Fitting a nanobody to a DUF4268 protein

How does a binder cover greasy side chains without stranding the charges beside them? This site on a DUF4268 domain-containing protein from Methanosphaera mixes aromatic and aliphatic residues with glutamates, arginines and asparagines. Burying the first group is favorable, while burying the second requires polar partners to replace the displaced water.

Target sequence: MKLSNVKKSLAHLSLKINTQKKHILTQIWIKNNNELFEYLFTNKETIEEELGFELFWRNKENNKSSTIGIRRNIDSIKKDNWDEYIKWHIDMGEKFNKVFTPIIKEFENEHC

Starting nanobody: QVQLQESGGGLVQAGGSLRLSCAASAAISRFQSVGWYRQAPGKERAAAAAADAGGATRAADSVKGRFTISRDNAKNTVYLQMNSLKPEDTAVYYCAAESYATGEFSYWGQGTQVTVSS

Structure prediction before any mutation:
């Protein structure tokens, strides 16, 4: 899923389901761009305040990709929760797009 | 760091009621869920009831219909109303909050003792 008006090669909004680890994710995925990750990290407090919650911040230097996001555990017993998970992805995806897109565009204007 | 502080525990006769409170040092809207766990002597800590940020609640089968969780975002406080108490409800009750970052209950209070006598 692409962020509004952001170059697809910099970052994208990733909505994932991991059935093996039994969680769902909403995250910004950054391929091979440590400068963008560090730019976003310097805005960590502002980003988290605007979202209203804390995020994970994972910089994977060896794999050259980074992720910033949130998790929600899947209840393995309640197999009919998929509508709730879809709603969660939509709601959180909209929040992430609203908060992250302007900051990533600032980076683009300064570095690209 | 988020701190959670429970209050309202004590001694009560079977059939009685208690209301537990959990005051948070940060806005409770920042958590994916807030809830109550309990640990009876010699047993593992188990979930009793929880409320998510959207207001949906869930409760363990052993307490359904007897325990009601509610939240007051203005006071950063979560409540557990415990009715029709039984001796098997005797436990230390812990307030806990689920982090968006981990997807797990990562913040815990020190606990408050509830003792139900027959």
């Amino acid at each position: 899923m692409k962020l509004s008006n952001v170059k697809k090669s910099l970052a994208h909004l990733s909505l994932k389901i991991n059935t093996q680890k039994k969680h769902i994710l909403t995250q910004i995925w950054i391929k091979n761009n440590n400068e963008l990750f560090e730019y976003l990290f310097t805005n960590k407090e502002t980003i988290e305040e605007e979202l209203g919650f804390e995020l994970f911040w994972r910089n994977k230097e060896n794999n050259k990709s980074s992720t910033i996001g949130i998790r929600r555990n899947i209840d393995s017993i309640k197999k009919d929760n998929w509508d709730e998970y879809i709603k969660w992805h939509i709601d959180m995806g909209e929040k992430f797009n609203k908060v992250f897109t302007p900051i990533i565009k600032e980076f683009e204007n300064e570095h690209c | 760091q988020v701190q959670l502080q429970e209050s309202g525990g004590g001694l009560v006769q079977a059939g009685g009621s208690l209301r537990l409170s959990c005051a948070a040092s940060a806005a409770i809207s920042r958590f994916q869920s807030v809830g109550w766990y309990r640990q009876a002597p010699g047993k593992e800590r188990a979930a009793a009831a929880a409320a998510d940020a959207g207001g949906a609640t869930r409760a363990a089968d052993s307490v359904k219909g007897r325990f009601t969780i509610s939240r007051d975002n203005a006071k950063n406080t979560v409540y557990l109303q415990m009715n029709s108490l039984k001796p098997e409800d005797t436990a230390v009750y812990y307030c806990a909050a689920e982090s968006y970052a981990t997807g797990e209950f990562s913040y815990w209070g020190q606990g408050t003792q509830v003792t139900v006598s027959s």

All structures and outcomes here come from computation, with nothing measured in a laboratory. Numbering runs sequentially along each chain rather than by an antibody scheme. Swaps are always in the binder, whose three binding loops are CDR1, CDR2 and CDR3. Each candidate is made from the best design so far and compared with it.

What does T102I + G103Q + Y107L do in CDR3? G103 makes a backbone hydrogen bond to target N73, while T102 grazes target R71 and Y107 grazes target E54.

Result: The modelled interface deteriorates sharply, with no reliable pose, so the starting design stays. A side chain at 103 may disturb the backbone bond, but the three swaps cannot be separated.

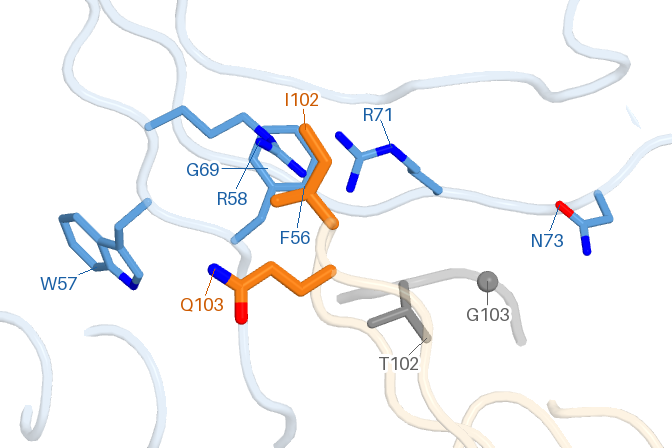
G103Q and T102I overlaid on the earlier pose near target R71 and N73, with old side chains gray, new ones orange and target residues blue. Each close-up shows one of several predicted models, with close polar atoms joined by dashes; only those that persist from model to model count as bonds in the text.

How does Q32A + V34M in CDR1 fare? Q32 rests against target R72 and hydrogen-bonds to target W88 and the R71 backbone. V34 has no lasting contact.

Result: The modelled interface improves, and both swaps are kept. A32 only brushes R72, and M34 makes no stable contact. Elsewhere, binder D52 gains a salt bridge with target R72, and binder E98 a hydrogen bond to the target N73 backbone. Trimming glutamine may let these better pairings form, though M34 could contribute indirectly.

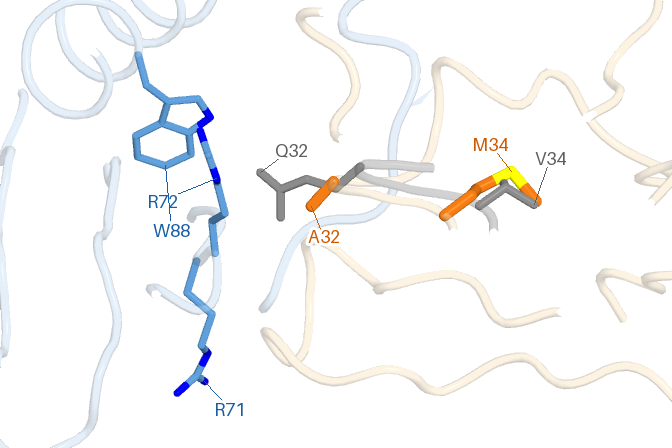
Q32A and V34M with target R71, R72 and W88.

What follows from G103E + Y107G? G103 now lies lightly against target H23, R71 and N73, and Y107 hydrogen-bonds to target E54.

Result: The candidate is predicted to bind far more weakly, and its placement is uncertain. Glutamate may crowd the space by glycine, and the bond to E54 is given up too.

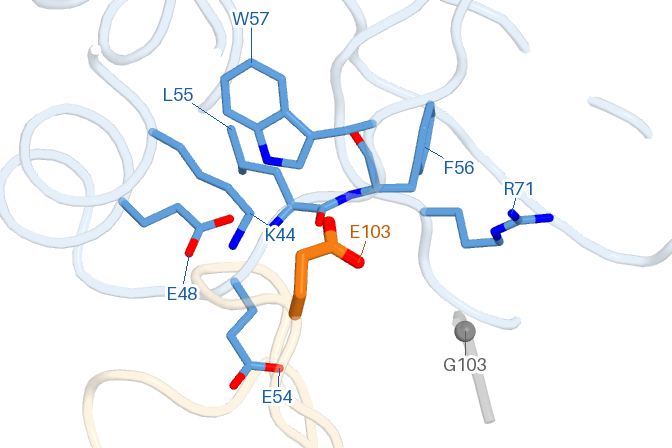
G103E overlaid on the earlier pose near target E54, L55 and R71.

What about T102Y + G103D? Both original residues skim target H23 and R71, and G103 also skims N73.

Result: The modelled interaction gets much weaker, leaving no dependable pose. Aspartate might seem a good partner for the nearby arginine, but both swaps add bulk to a turn that may have little room.

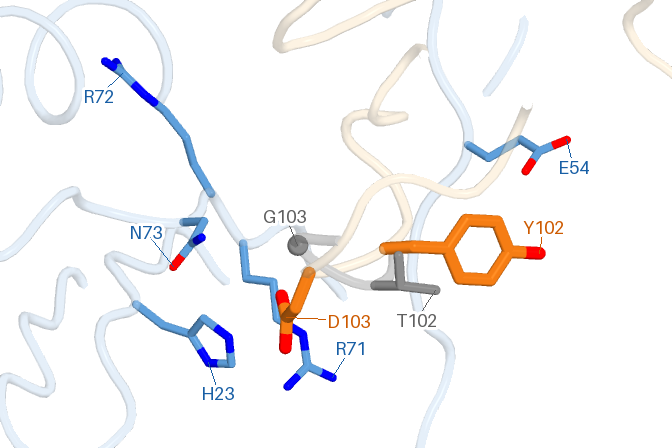
G103D and T102Y overlaid on the earlier pose near target H23, R71 and N73.

How does CDR3 respond to Y100L + A101V? Y100 sits against target F53 and I70 and forms a backbone-to-backbone hydrogen bond with target R71. A101 nestles against target E54 and L55.

Result: The modelled interface deteriorates badly, and no pose can be trusted. Both new residues are hydrophobic, so shape may be the issue: leucine lacks the flat ring, and valine branches where a methyl fitted.

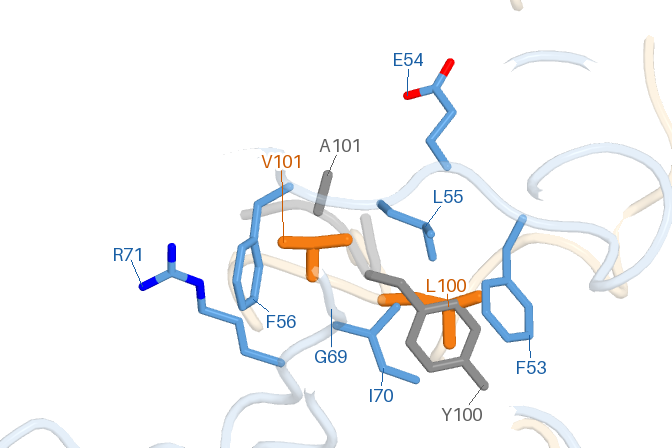
Y100L and A101V overlaid on the earlier pose near target F53, L55 and I70.

What happens with T102S + G103S, at the two positions that skim target H23 and R71?

Result: Predicted binding is far weaker, with no reliable pose. Even these small changes are not tolerated together. Glycine can adopt backbone angles that other residues resist, which may matter here as much as size.

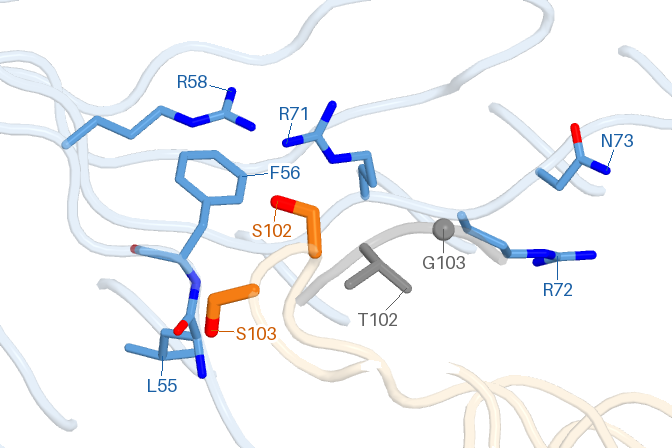
G103S and T102S overlaid on the earlier pose near target R71, R72 and N73.

Where does A32D + S99W + A101Y lead? A32 brushes target R72, S99 in CDR3 brushes target R71, and A101 lies against target E54 and L55.

Result: The modelled interaction gets much weaker, and the pose is unresolved. Aspartate could in principle pair with R72, but two large rings arrive with it and may prevent CDR3 from seating.

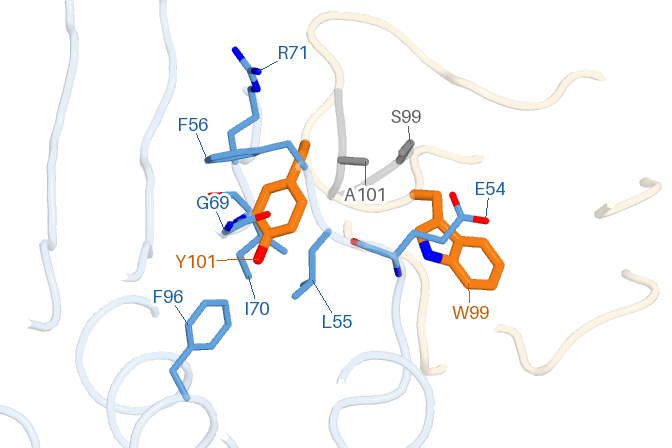
A101Y and S99W overlaid on the earlier pose near target E54, L55 and R71.

What is the effect of Y100I + T102I? Y100 covers target F53 and I70, while T102 makes slight contact with target H23 and R71.

Result: The modelled interface deteriorates sharply, with no convincing pose. Isoleucine may not reproduce tyrosine's fit, although the change at 102 could also be responsible.

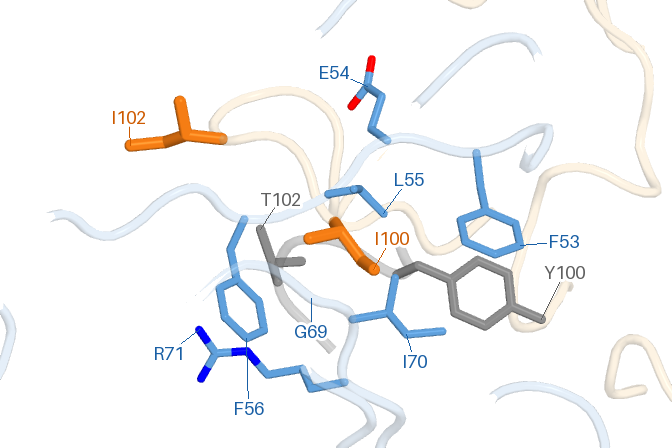
Y100I and T102I overlaid on the earlier pose near target F53, I70 and R71.

How does S29T + A53S + Y107K compare? Neither S29 in CDR1 nor A53 in CDR2 holds a contact, and Y107 hydrogen-bonds to target E54.

Result: The candidate is predicted to bind more tightly and becomes the best design so far. Binder S53 lightly touches target R72 and W88, while T29 and K107 have no lasting contacts. Binder E98 gains a further hydrogen bond to target N73. The loops may settle slightly differently, though no single swap can be credited. The bond from 107 to E54 is evidently dispensable.

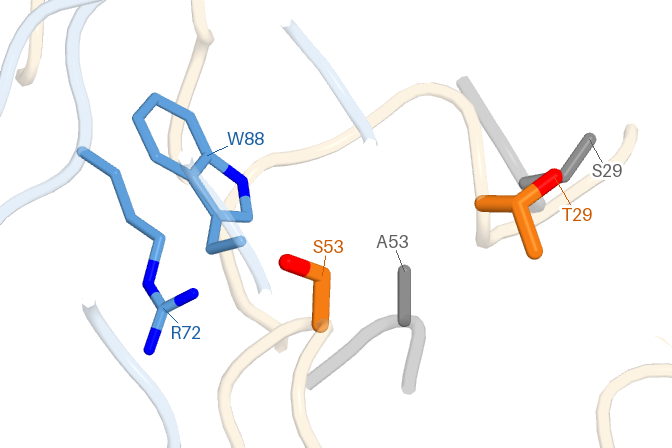
A53S and S29T with target R72 and W88.

What does S53R + S99G bring? Binder S53 grazes target R72 and W88, and S99 grazes target R71.

Result: The modelled interaction gets far weaker, and no reliable pose emerges. Arginine places a long, positive side chain near R72, and glycine may loosen CDR3. Either could explain the loss.

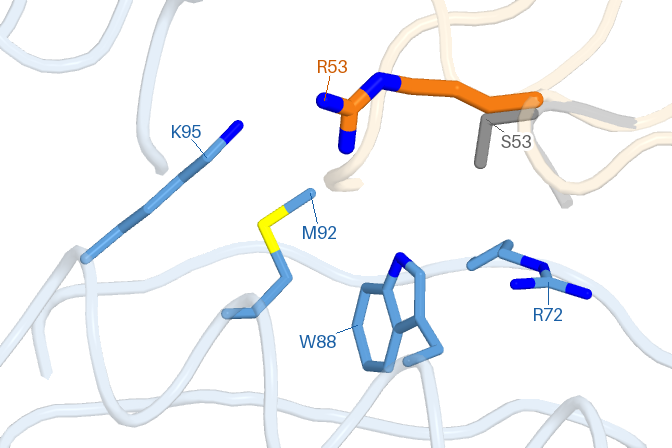
S53R overlaid on the earlier pose near target R72, W88 and K95.

What comes of Y100F + G103A? Y100 now contacts target W88 as well as F53 and I70, and G103 again makes its backbone hydrogen bond to target N73.

Result: The modelled interface deteriorates greatly, and the pose is doubtful. Only a hydroxyl is removed and a methyl added. The methyl may strain the turn, or the hydroxyl may matter in a way the contacts do not show.

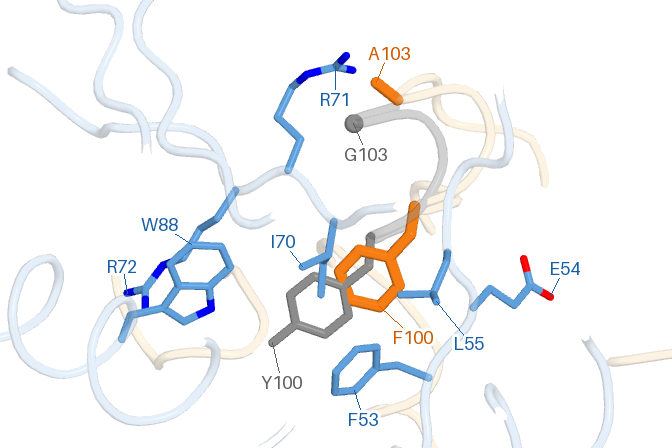
Y100F and G103A with target F53, I70, R71 and W88.

How does E98Q + T102D turn out? E98 in CDR3 lies against target N73 and hydrogen-bonds to both its backbone and side chain. T102 just reaches target R71.

Result: The candidate is predicted to bind much more weakly, with no trustworthy pose. Glutamine keeps glutamate's size but turns one hydrogen-bond acceptor into a donor, which may spoil the pairing with N73. The new charge at 102 is another suspect.

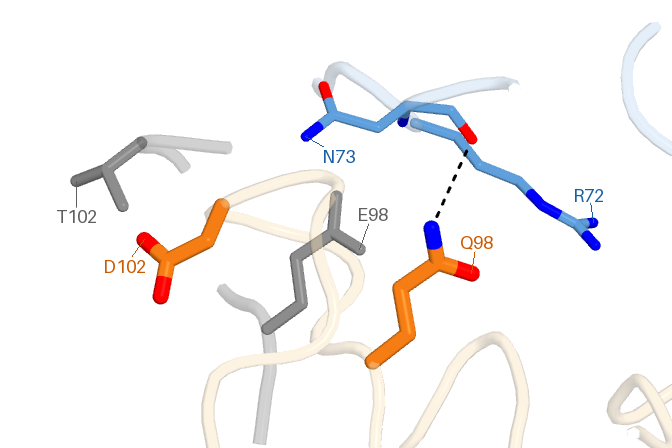
E98Q and T102D with target R72 and N73.

And S53D + E98L? Binder S53 borders target R72 and W88, while E98 holds target N73.

Result: The modelled interaction gets much weaker, without a settled pose. Leucine's side chain cannot hydrogen-bond, and any attraction between the new aspartate and R72 apparently does not compensate.

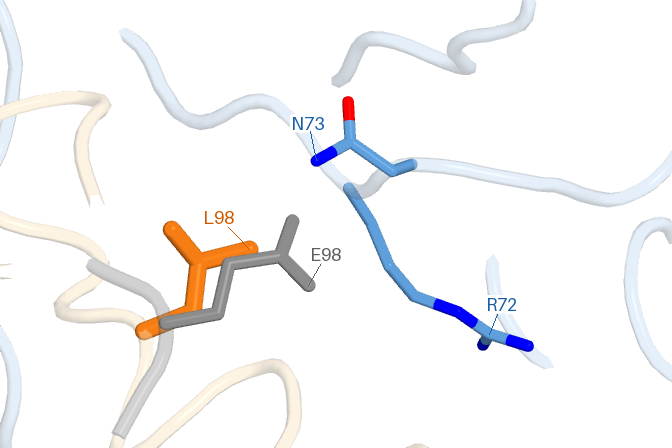
E98L overlaid on the earlier pose near target R72 and N73.

What happens under R30K + A32F + T57Q? R30 in CDR1 brushes target G52 and F53, A32 now rests against target R72, and T57 in CDR2 has no regular contact.

Result: The modelled interface deteriorates severely, and placement is uncertain. Crowding by phenylalanine would fit the earlier gain when position 32 shrank, but its effect is not isolated.

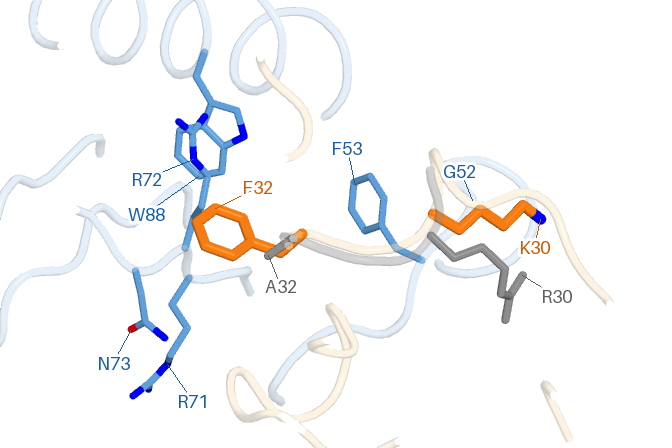
A32F and R30K overlaid on the earlier pose near target G52, F53 and R72.

How does R30G + Y100V + G103F fare? R30 skims target G52 and F53, Y100 covers target F53, I70 and W88, and G103 bonds to target N73.

Result: Predicted binding is far weaker, with no dependable pose. Valine probably leaves the hydrophobic patch underfilled, while phenylalanine puts a ring where there was no side chain.

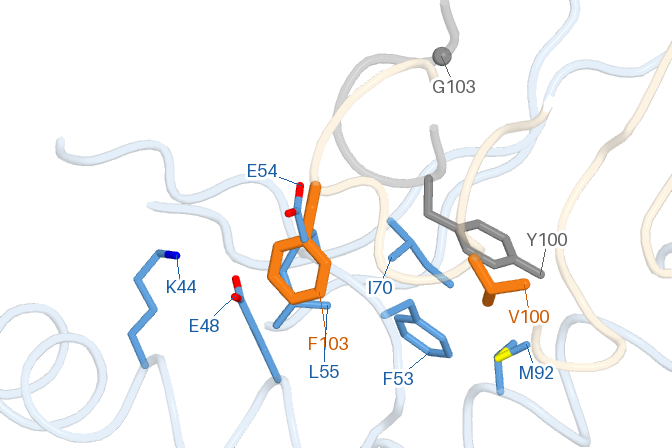
Y100V and G103F overlaid on the earlier pose near target F53, L55 and I70.

What does D52G + Y100F do? Binder D52 in CDR2 forms the salt bridge with target R72, and Y100 lies on target F53, I70 and W88.

Result: The modelled interaction gets far weaker, and the pose is unreliable. Losing the salt bridge is a plausible cause. However, both candidates carrying Y100F lose ground, so the missing hydroxyl cannot be cleared.

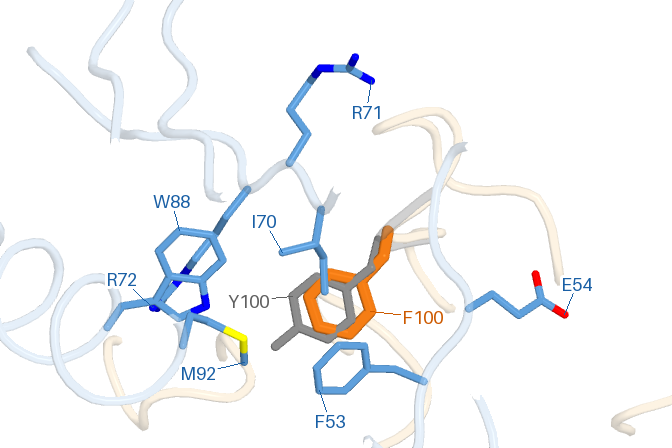
Y100F with target F53, I70, R72 and W88.

What about S33A + F105Y, in CDR1 and CDR3? Neither original residue keeps a contact with the target.

Result: The modelled interface improves, and both swaps are carried forward. Neither new residue holds a contact either, so the contacts do not explain the gain. An effect on loop shape is possible.

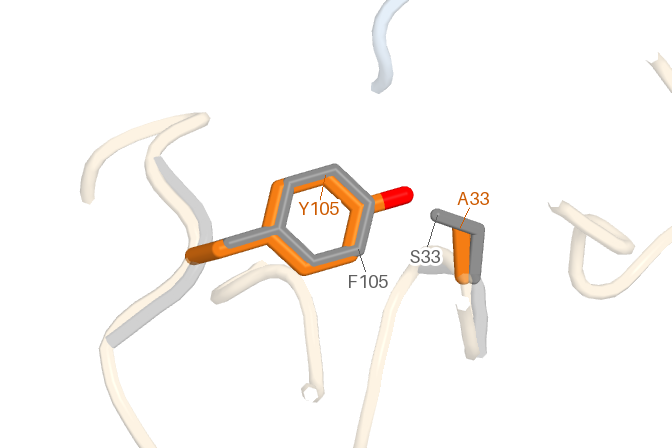
S33A and F105Y, with no target residue near enough to draw.

Where does G54W + E98W lead? Binder G54 in CDR2 grazes target R72 and E84, and E98 hydrogen-bonds to target N73.

Result: The candidate is predicted to bind far more weakly and has no clear pose. Tryptophan cannot supply the acceptor oxygens of E98, and either large ring may crowd this polar region.

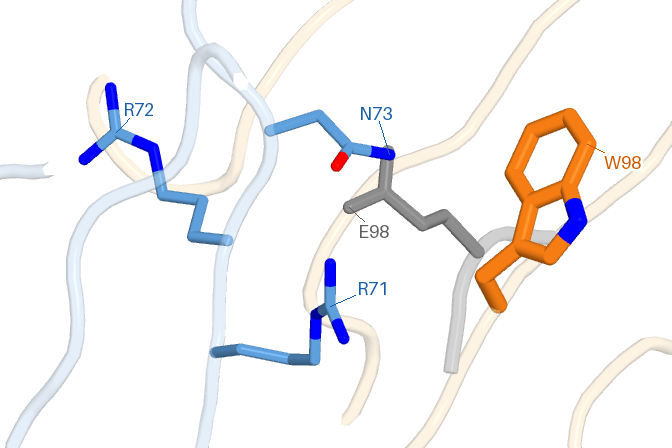
E98W overlaid on the earlier pose near target R71, R72 and N73.

What follows from T29G + A101G + G103T? T29 has no lasting contact, A101 lies against target E54 and L55, and G103 bonds through its backbone to target N73.

Result: The modelled interface deteriorates sharply, with no credible pose. Glycine at 101 removes the methyl that met the target, and branched threonine may distort the turn at 103.

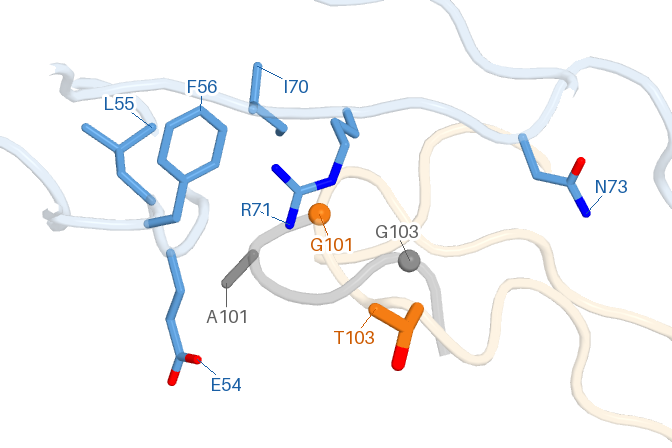
A101G and G103T with target E54, L55, R71 and N73.

The best design overall carries S29T + Q32A + S33A + V34M + A53S + F105Y + Y107K. It is predicted to bind far more tightly than the start, although confidence in its modelled interface is only moderate.

Final nanobody: QVQLQESGGGLVQAGGSLRLSCAASAAITRFAAMGWYRQAPGKERAAAAAADSGGATRAADSVKGRFTISRDNAKNTVYLQMNSLKPEDTAVYYCAAESYATGEYSKWGQGTQVTVSS

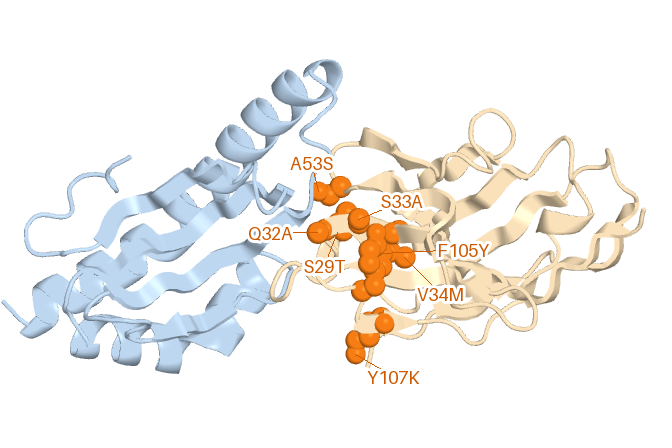
The whole final complex, with the target pale blue, the binder pale orange and side chains that differ from the start as orange spheres.

What does this target want from a binder? The predictions favor a CDR3 that lies closely along the target strand running from I70 to N73. Tyrosine at binder position 100 covers target F53, I70 and W88 and pairs its backbone with R71. Alanine at 101 fits against target E54 and L55. Glutamate at 98 and the backbone of glycine at 103 both hydrogen-bond to target N73. From the other loops, aspartate at 52 pairs with target R72, despite lying near the like charge of E84, and a small alanine at 32 rests on the same arginine.

The predictions argue against adding bulk at 32, removing the acids at 52 and 98, or putting a charge at 53. Every candidate that alters any of positions 98 to 103 is predicted to bind far more weakly, even with conservative swaps. Because swaps always come in groups, these are inferences rather than verdicts on single residues. The favored approach is to preserve that stretch of CDR3 and make modest changes around it.